The target is a bacterial protein containing a type-2 cupin domain. Its binding site pairs an exposed strand with an adjoining loop, mixing hydrophobic and charged side chains. The binder is a 118-residue nanobody.

Target sequence: MIAASIFDLPELIPDREILEILAQSQAIRLERIISTGQTTPRGQWYDQSEFEWVILLQGFAEISYEDGSQVNLQAGDYLLILPHQKHRVEFTSNNPPCIWLAIHYR

Starting nanobody: EVQLVESGGGLVQPGGSLTLSCAASGSIGPMQDAAWYRQAPGKKRELVAGILSSGKTEYMDSVKGRFTISRDNAKNSVYLQMNSLRAEDTAVYYCAAILIGDRPRLYWGQGTLVTVSS

Computed backbone of the complex, before any changes:
Amino acid sequence: MIAASIFDLPELIPDREILEILAQSQAIRLERIISTGQTTPRGQWYDQSEFEWVILLQGFAEISYEDGSQVNLQAGDYLLILPHQKHRVEFTSNNPPCIWLAIHYR
Amino acid sequence: EVQLVESGGGLVQPGGSLTLSCAASGSIGPMQDAAWYRQAPGKKRELVAGILSSGKTEYMDSVKGRFTISRDNAKNSVYLQMNSLRAEDTAVYYCAAILIGDRPRLYWGQGTLVTVSS
């Protein structure tokens, strides 16, 4: 696989959030995430056991947490999501699409 | 770990045919969406053909009527039948597919070279 830029997107993008593993080891998983307007379904939360450091590289997004806090992101903004810190995606831009880099570790 | 393995590339005369195959290994579910891309020397990678989980297919204009994408869910494989090959079809062909584990993930193969000598 030849990937010259994290900003080079596949031309055929299905109507769903797409993950791509860019690198991984026993300790760490590095993924690109492409969002095109997808949000977390109402009443649902992500709840994961790993740390997640995630940066938004393109687009605009909004994340909310179970404690009621929320954050708006633009390109260059990053978050550290702690294990079992419930969060949901409230908004992702479609034009331009959101491009995220996520790092999962323990 | 999930890998996509392409095969079927090679050297062929203009007007000839090749069948490219791409099989997912280590998968725990069927392919959802799959596609073939190609990259010729000095050109950007371009979508050649795609097949969605619904069975809907797409083709780039220059290959429509000559190439056919298909898949075999039982073998977790996608195929590209290439007929009436032309020199302009010379490229490295890459398989791409979305496989479902805990979340849908895009995978790429390593590429297989197709050379159409004229």

Numbering runs sequentially along each chain, without an antibody scheme, and all substitutions are in the binder. Nothing here is measured: structures and binding effects alike are computational predictions.

## Variant 1: position 33

D33->Y replaces a CDR1 aspartate resting against target P14. Set against the starting design, its predicted binding is far weaker. No reliable pose emerges, so contacts cannot explain why.

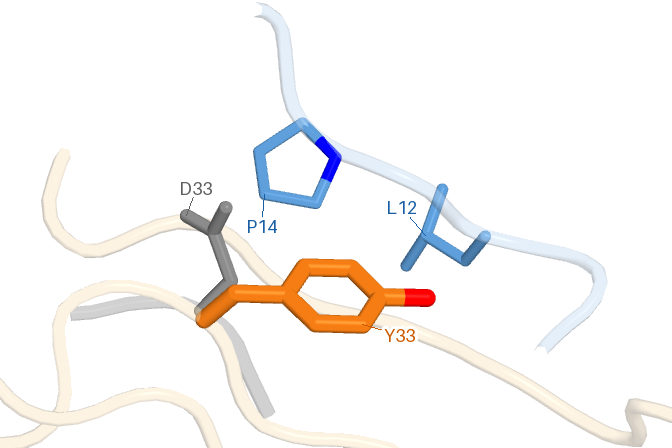
D33->Y overlaid on the earlier pose near target L12 and P14, with the old side chain gray, the new one orange and target residues blue. The close-ups each come from a single predicted structure, whose polar contacts are dashed; some don't hold up in repeat predictions, and the text doesn't count them.

## Variant 2: position 32

Q32->L changes a CDR1 glutamine that only grazes target R16. In the model, it enhances binding, making this the current lead. Leucine settles against R16, as does binder I98, while binder P104 loses its backbone hydrogen bond to target L19. Covering the arginine's hydrocarbon stem probably helps.

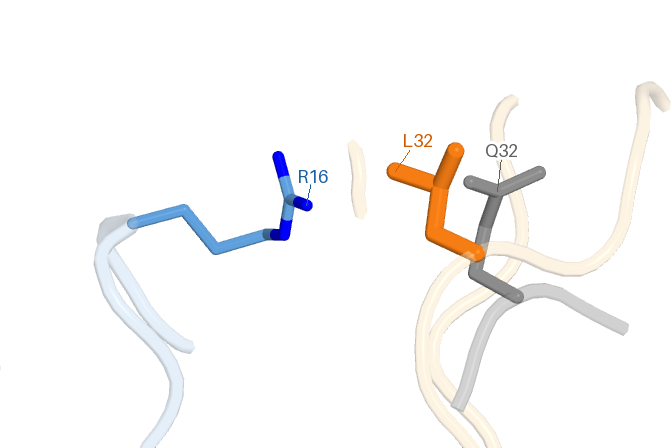
Q32->L beside target R16.

## Variant 3: position 98

I98->F enlarges a CDR3 residue lying against target P14 and R16. The predicted grip loosens sharply. There is no dependable pose to inspect, though the ring may be too bulky.

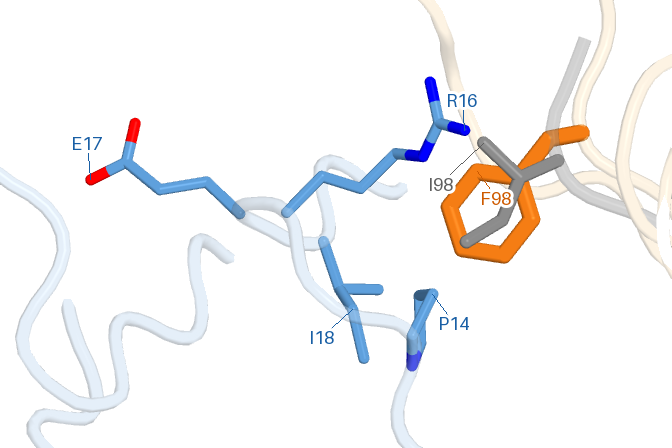
I98->F among target P14, R16, E17 and I18.

## Variant 4: along CDR3

I98->T/R103->L/L106->N alters residues that respectively touch target P14 and R16, form a salt bridge with target E17, and lean on target I18. Judged against the current lead, it confers greatly diminished predicted binding. With no convincing pose, no single substitution can be blamed.

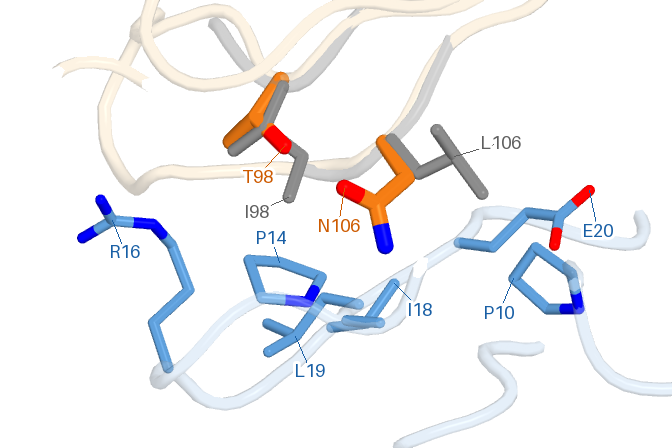
L106->N and I98->T overlaid on the earlier pose near target P14, R16, I18 and L19.

## Variant 5: CDR1 and CDR3 aromatics

L32->Y/A34->W/R103->W replaces the leucine on target R16, an alanine brushing target L12, and the arginine paired with target E17. Computed binding falls far below the current lead's. The pose is uncertain, and the added bulk is only a possible cause.

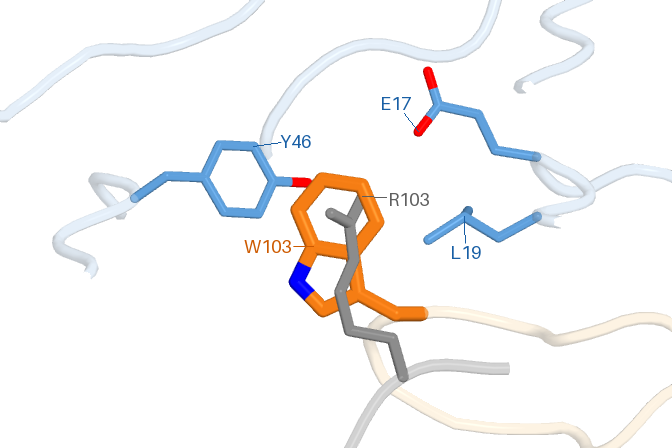
R103->W near target E17, L19 and Y46.

## Variant 6: CDR2 and CDR3

L52->Y/I98->L/L106->Y reshapes the side chains touching target L12, P14, R16 and I18. Modeled together, they severely impair binding. Those contacts survive and binder Y106 also reaches target P10, but binder D33 loses a salt bridge to target R16. The contacts do not clearly explain so large a drop.

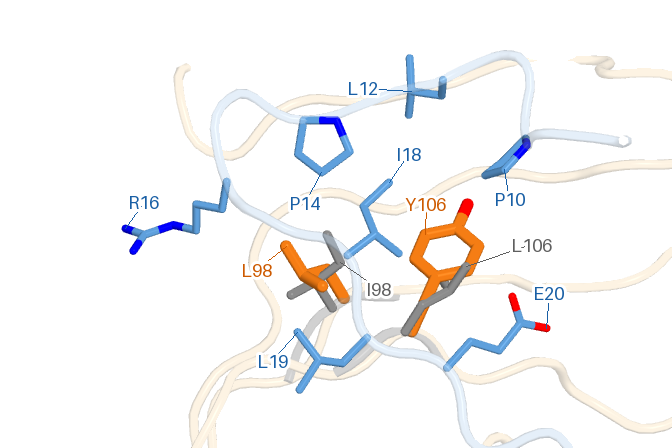
L106->Y and I98->L near target P10, P14, R16 and I18.

## Variant 7: positions 100, 104 and 105

I100->E/P104->V/R105->Y changes an isoleucine with no lasting contact and a proline skimming target R16 and L19. The outgoing arginine lies on target L19 and I21 and pairs with target E31, close to the target's positive R29. The predicted grip tightens, and this becomes the current lead.

Binder E100 forms a salt bridge with target R16 as binder D33 loses its own. The valine contacts target R16 and I18 and restores the backbone bond to L19. The tyrosine still covers target L19 and I21 and hydrogen-bonds to E31, plausibly easing repulsion from R29. Any of these could contribute.

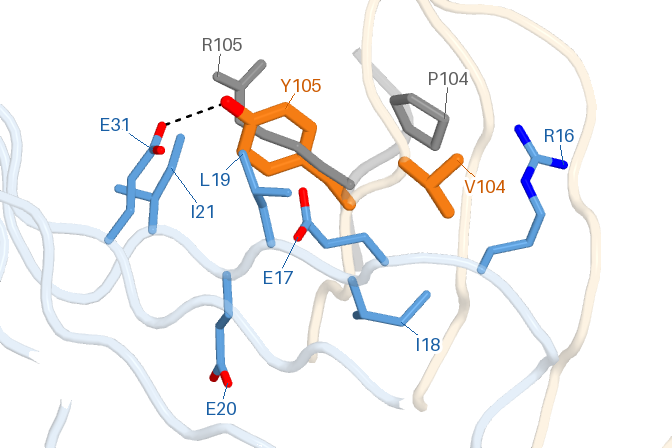
R105->Y and P104->V along target R16, I18, L19, I21 and E31.

## Variant 8: position 98

I98->N puts a polar amide where isoleucine now meets target P14 and I18. It confers essentially no change in predicted binding, so the current lead stays. Asparagine keeps both contacts, suggesting that fit matters more here than hydrophobicity.

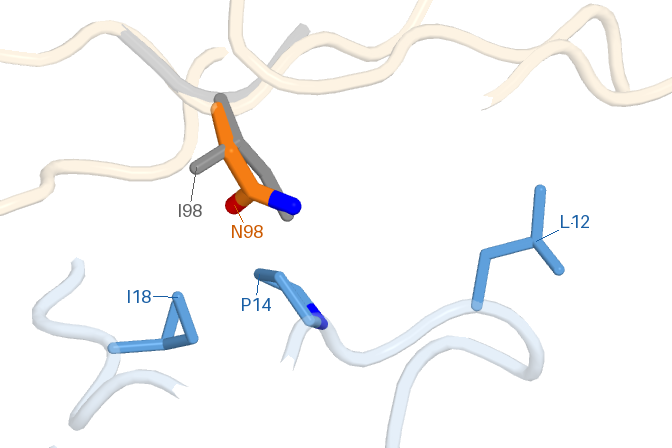
I98->N near target L12, P14 and I18.

## Variant 9: position 50

G50->Y adds a ring where a CDR2 glycine scarcely reaches target L12. Against the current lead, its computed binding is inferior. Tyrosine does press on L12, so the contacts leave the loss unexplained.

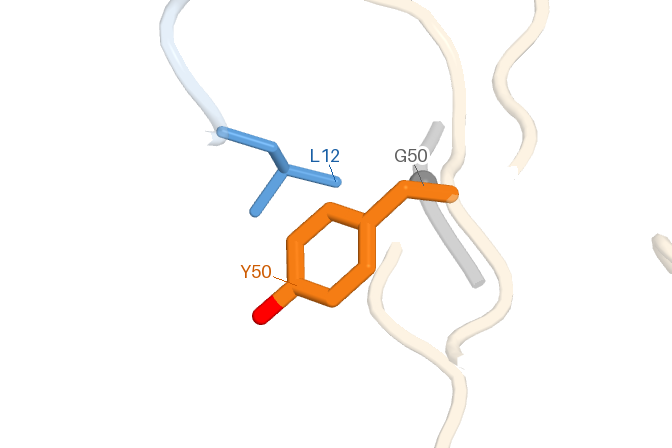
G50->Y beside target L12.

## Variant 10: across the CDRs

G29->F/L52->Y/E100->V changes two residues currently lacking stable contacts, plus the glutamate paired with target R16. In the model, binding suffers. The pose shifts, neither ring finds a steady partner, and valine only brushes R16. Losing the salt bridge is a plausible contributor.

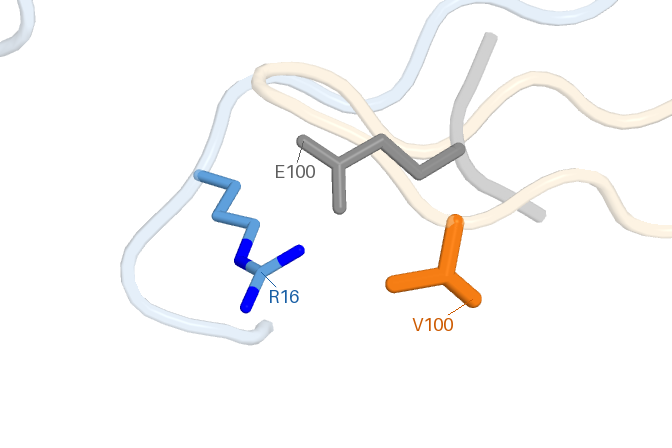
E100->V beside target R16.

## Variant 11: positions 32, 104 and 105

L32->I/V104->I/Y105->H swaps a leucine now just grazing target R16, the valine on target R16 and I18, and the tyrosine on target L19, I21 and E31. The predicted grip loosens drastically. No trustworthy pose remains to show why.

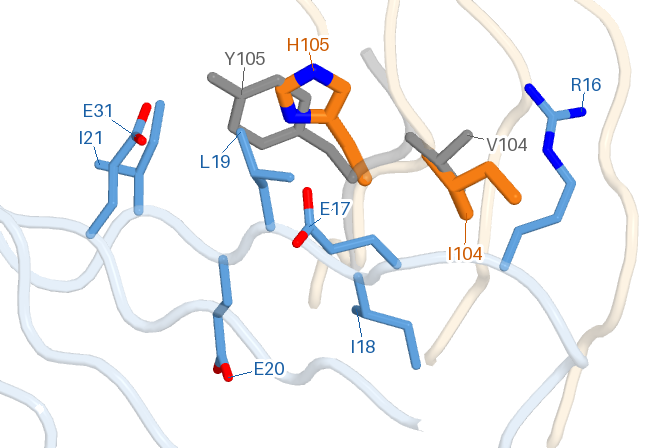
V104->I and Y105->H near target R16, I18, L19, I21 and E31.

## Variant 12: position 33

D33->Y returns, with the aspartate now making only glancing contact with target P14. Judged against the current lead, it improves predicted binding and is carried forward.

Tyrosine lies across target P10, L12 and P14, a nonpolar patch that probably suits its ring. The pose shifts, bringing binder framework residues Q39 and K44 to target M1 and A3, while binder R103 loses its salt bridge to target E17. Given variant 1, the benefit appears to depend on one or more of the intervening substitutions.

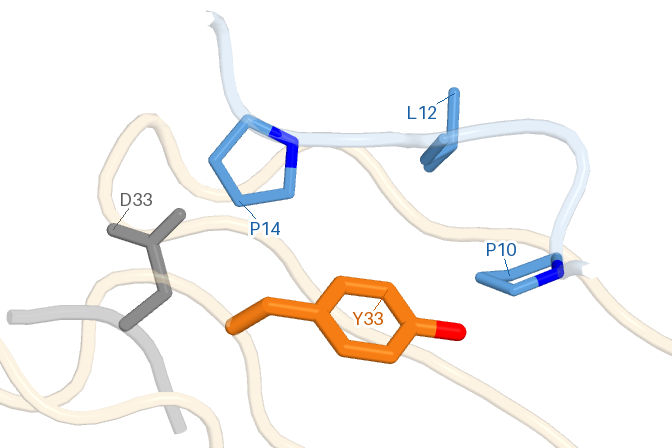
D33->Y against target P10, L12 and P14.

## Variant 13: positions 33, 58 and 100

Y33->A/E58->L/E100->M replaces that tyrosine, a CDR2 glutamate hydrogen-bonded to the backbone of target E11 and L12, and the charged partner of target R16. Predicted binding is weaker than the current lead's. Alanine and methionine hardly reach the target, and leucine touches L12 without the hydrogen bonds. Each loss may matter.

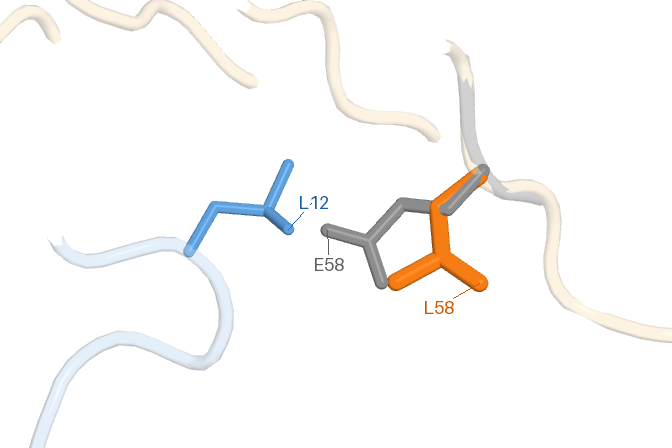
E58->L beside target L12, with the old binder overlaid on the new pose.

## Variant 14: position 98

I98->W places the largest side chain where isoleucine contacts target P14 and I18. As modeled, it impairs binding. Tryptophan also reaches target P10, but binder K44 and R45 lose contacts with target A3 and A4. As with phenylalanine, bulk may disturb how the nanobody sits.

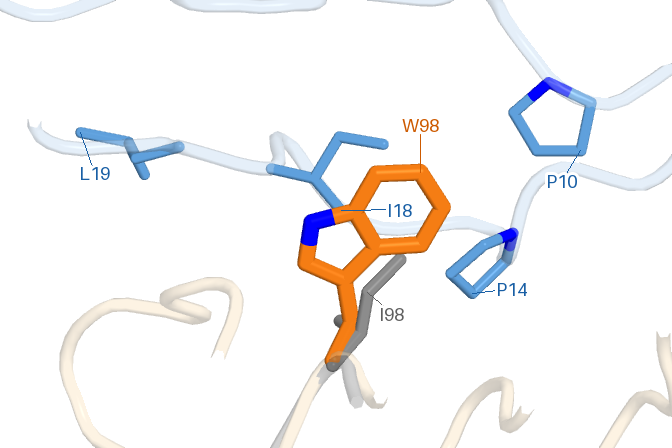
I98->W among target P10, P14, I18 and L19.

## Variant 15: position 33

Y33->L trades the ring spanning target P10, L12 and P14 for a branched chain. The predicted grip loosens. In a shifted pose, leucine touches target L12 and I13 but neither proline, suggesting that a broad ring covers this loop better in the current lead.

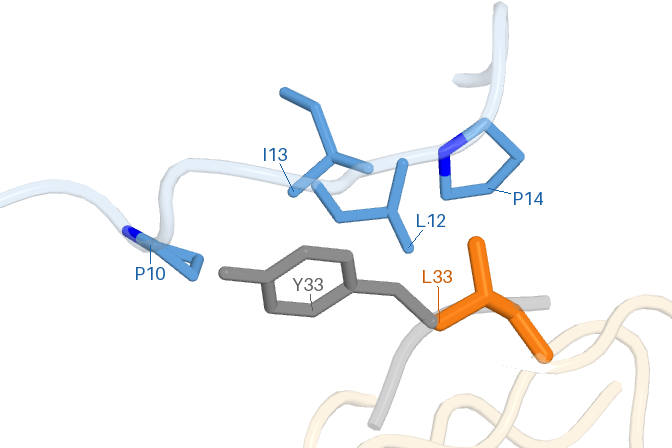
Y33->L near target P10, L12, I13 and P14.

## Variant 16: position 104

V104->G strips the side chain from a residue that rests on target R16 and bonds to the backbone of target L19. It confers diminished predicted binding. The backbone bond persists, but the packing disappears, along with binder E100's salt bridge to R16. Glycine may leave CDR3 too flexible.

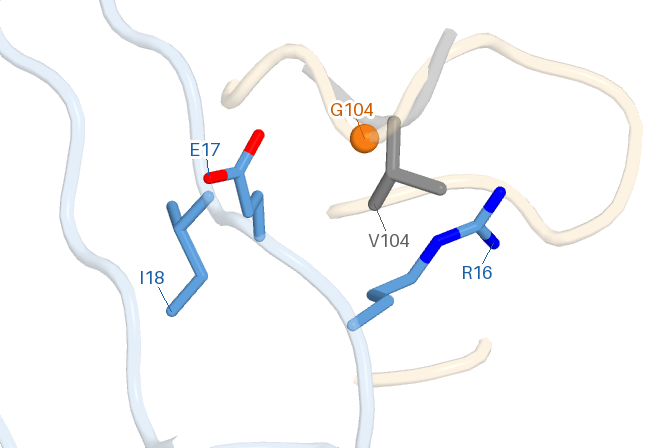
V104->G near target R16, E17 and I18.

## What this target wants

The best design overall is variant 12, carrying Q32->L/D33->Y/I100->E/P104->V/R105->Y. It is predicted to bind far better than the start, with a confidently modeled interface.

Final nanobody: EVQLVESGGGLVQPGGSLTLSCAASGSIGPMLYAAWYRQAPGKKRELVAGILSSGKTEYMDSVKGRFTISRDNAKNSVYLQMNSLRAEDTAVYYCAAILEGDRVYLYWGQGTLVTVSS

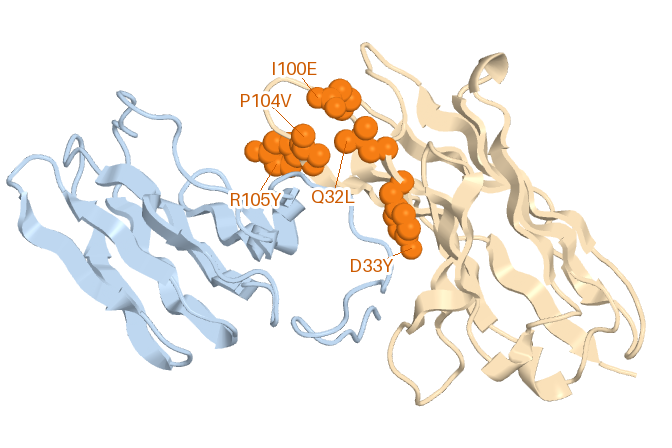
The final complex, with the target pale blue, the binder pale orange and side chains that differ from the start as orange spheres.

Along the target's strand, the predictions favor a CDR3 whose positions 104 and 106 form backbone hydrogen bonds with target L19. They also favor, as a set, an acid at binder 100 facing target R16, a compact hydrophobic valine at 104, and an uncharged tyrosine at 105 that covers target L19 and I21 while bonding to E31.

At the target's P10, L12 and P14 patch, they favor leucine at binder 32 and, once the other substitutions are present, tyrosine at 33. Binder E58 supplies hydrogen bonds to the loop's backbone, and position 98 accepts a medium-sized isoleucine or asparagine.

The predictions argue against aromatics at binder 98, tyrosine at 50, glycine at 104 and shrinking Y33. Extra contact alone is a poor guide, since several larger side chains touch more of the target yet come with weaker predicted binding.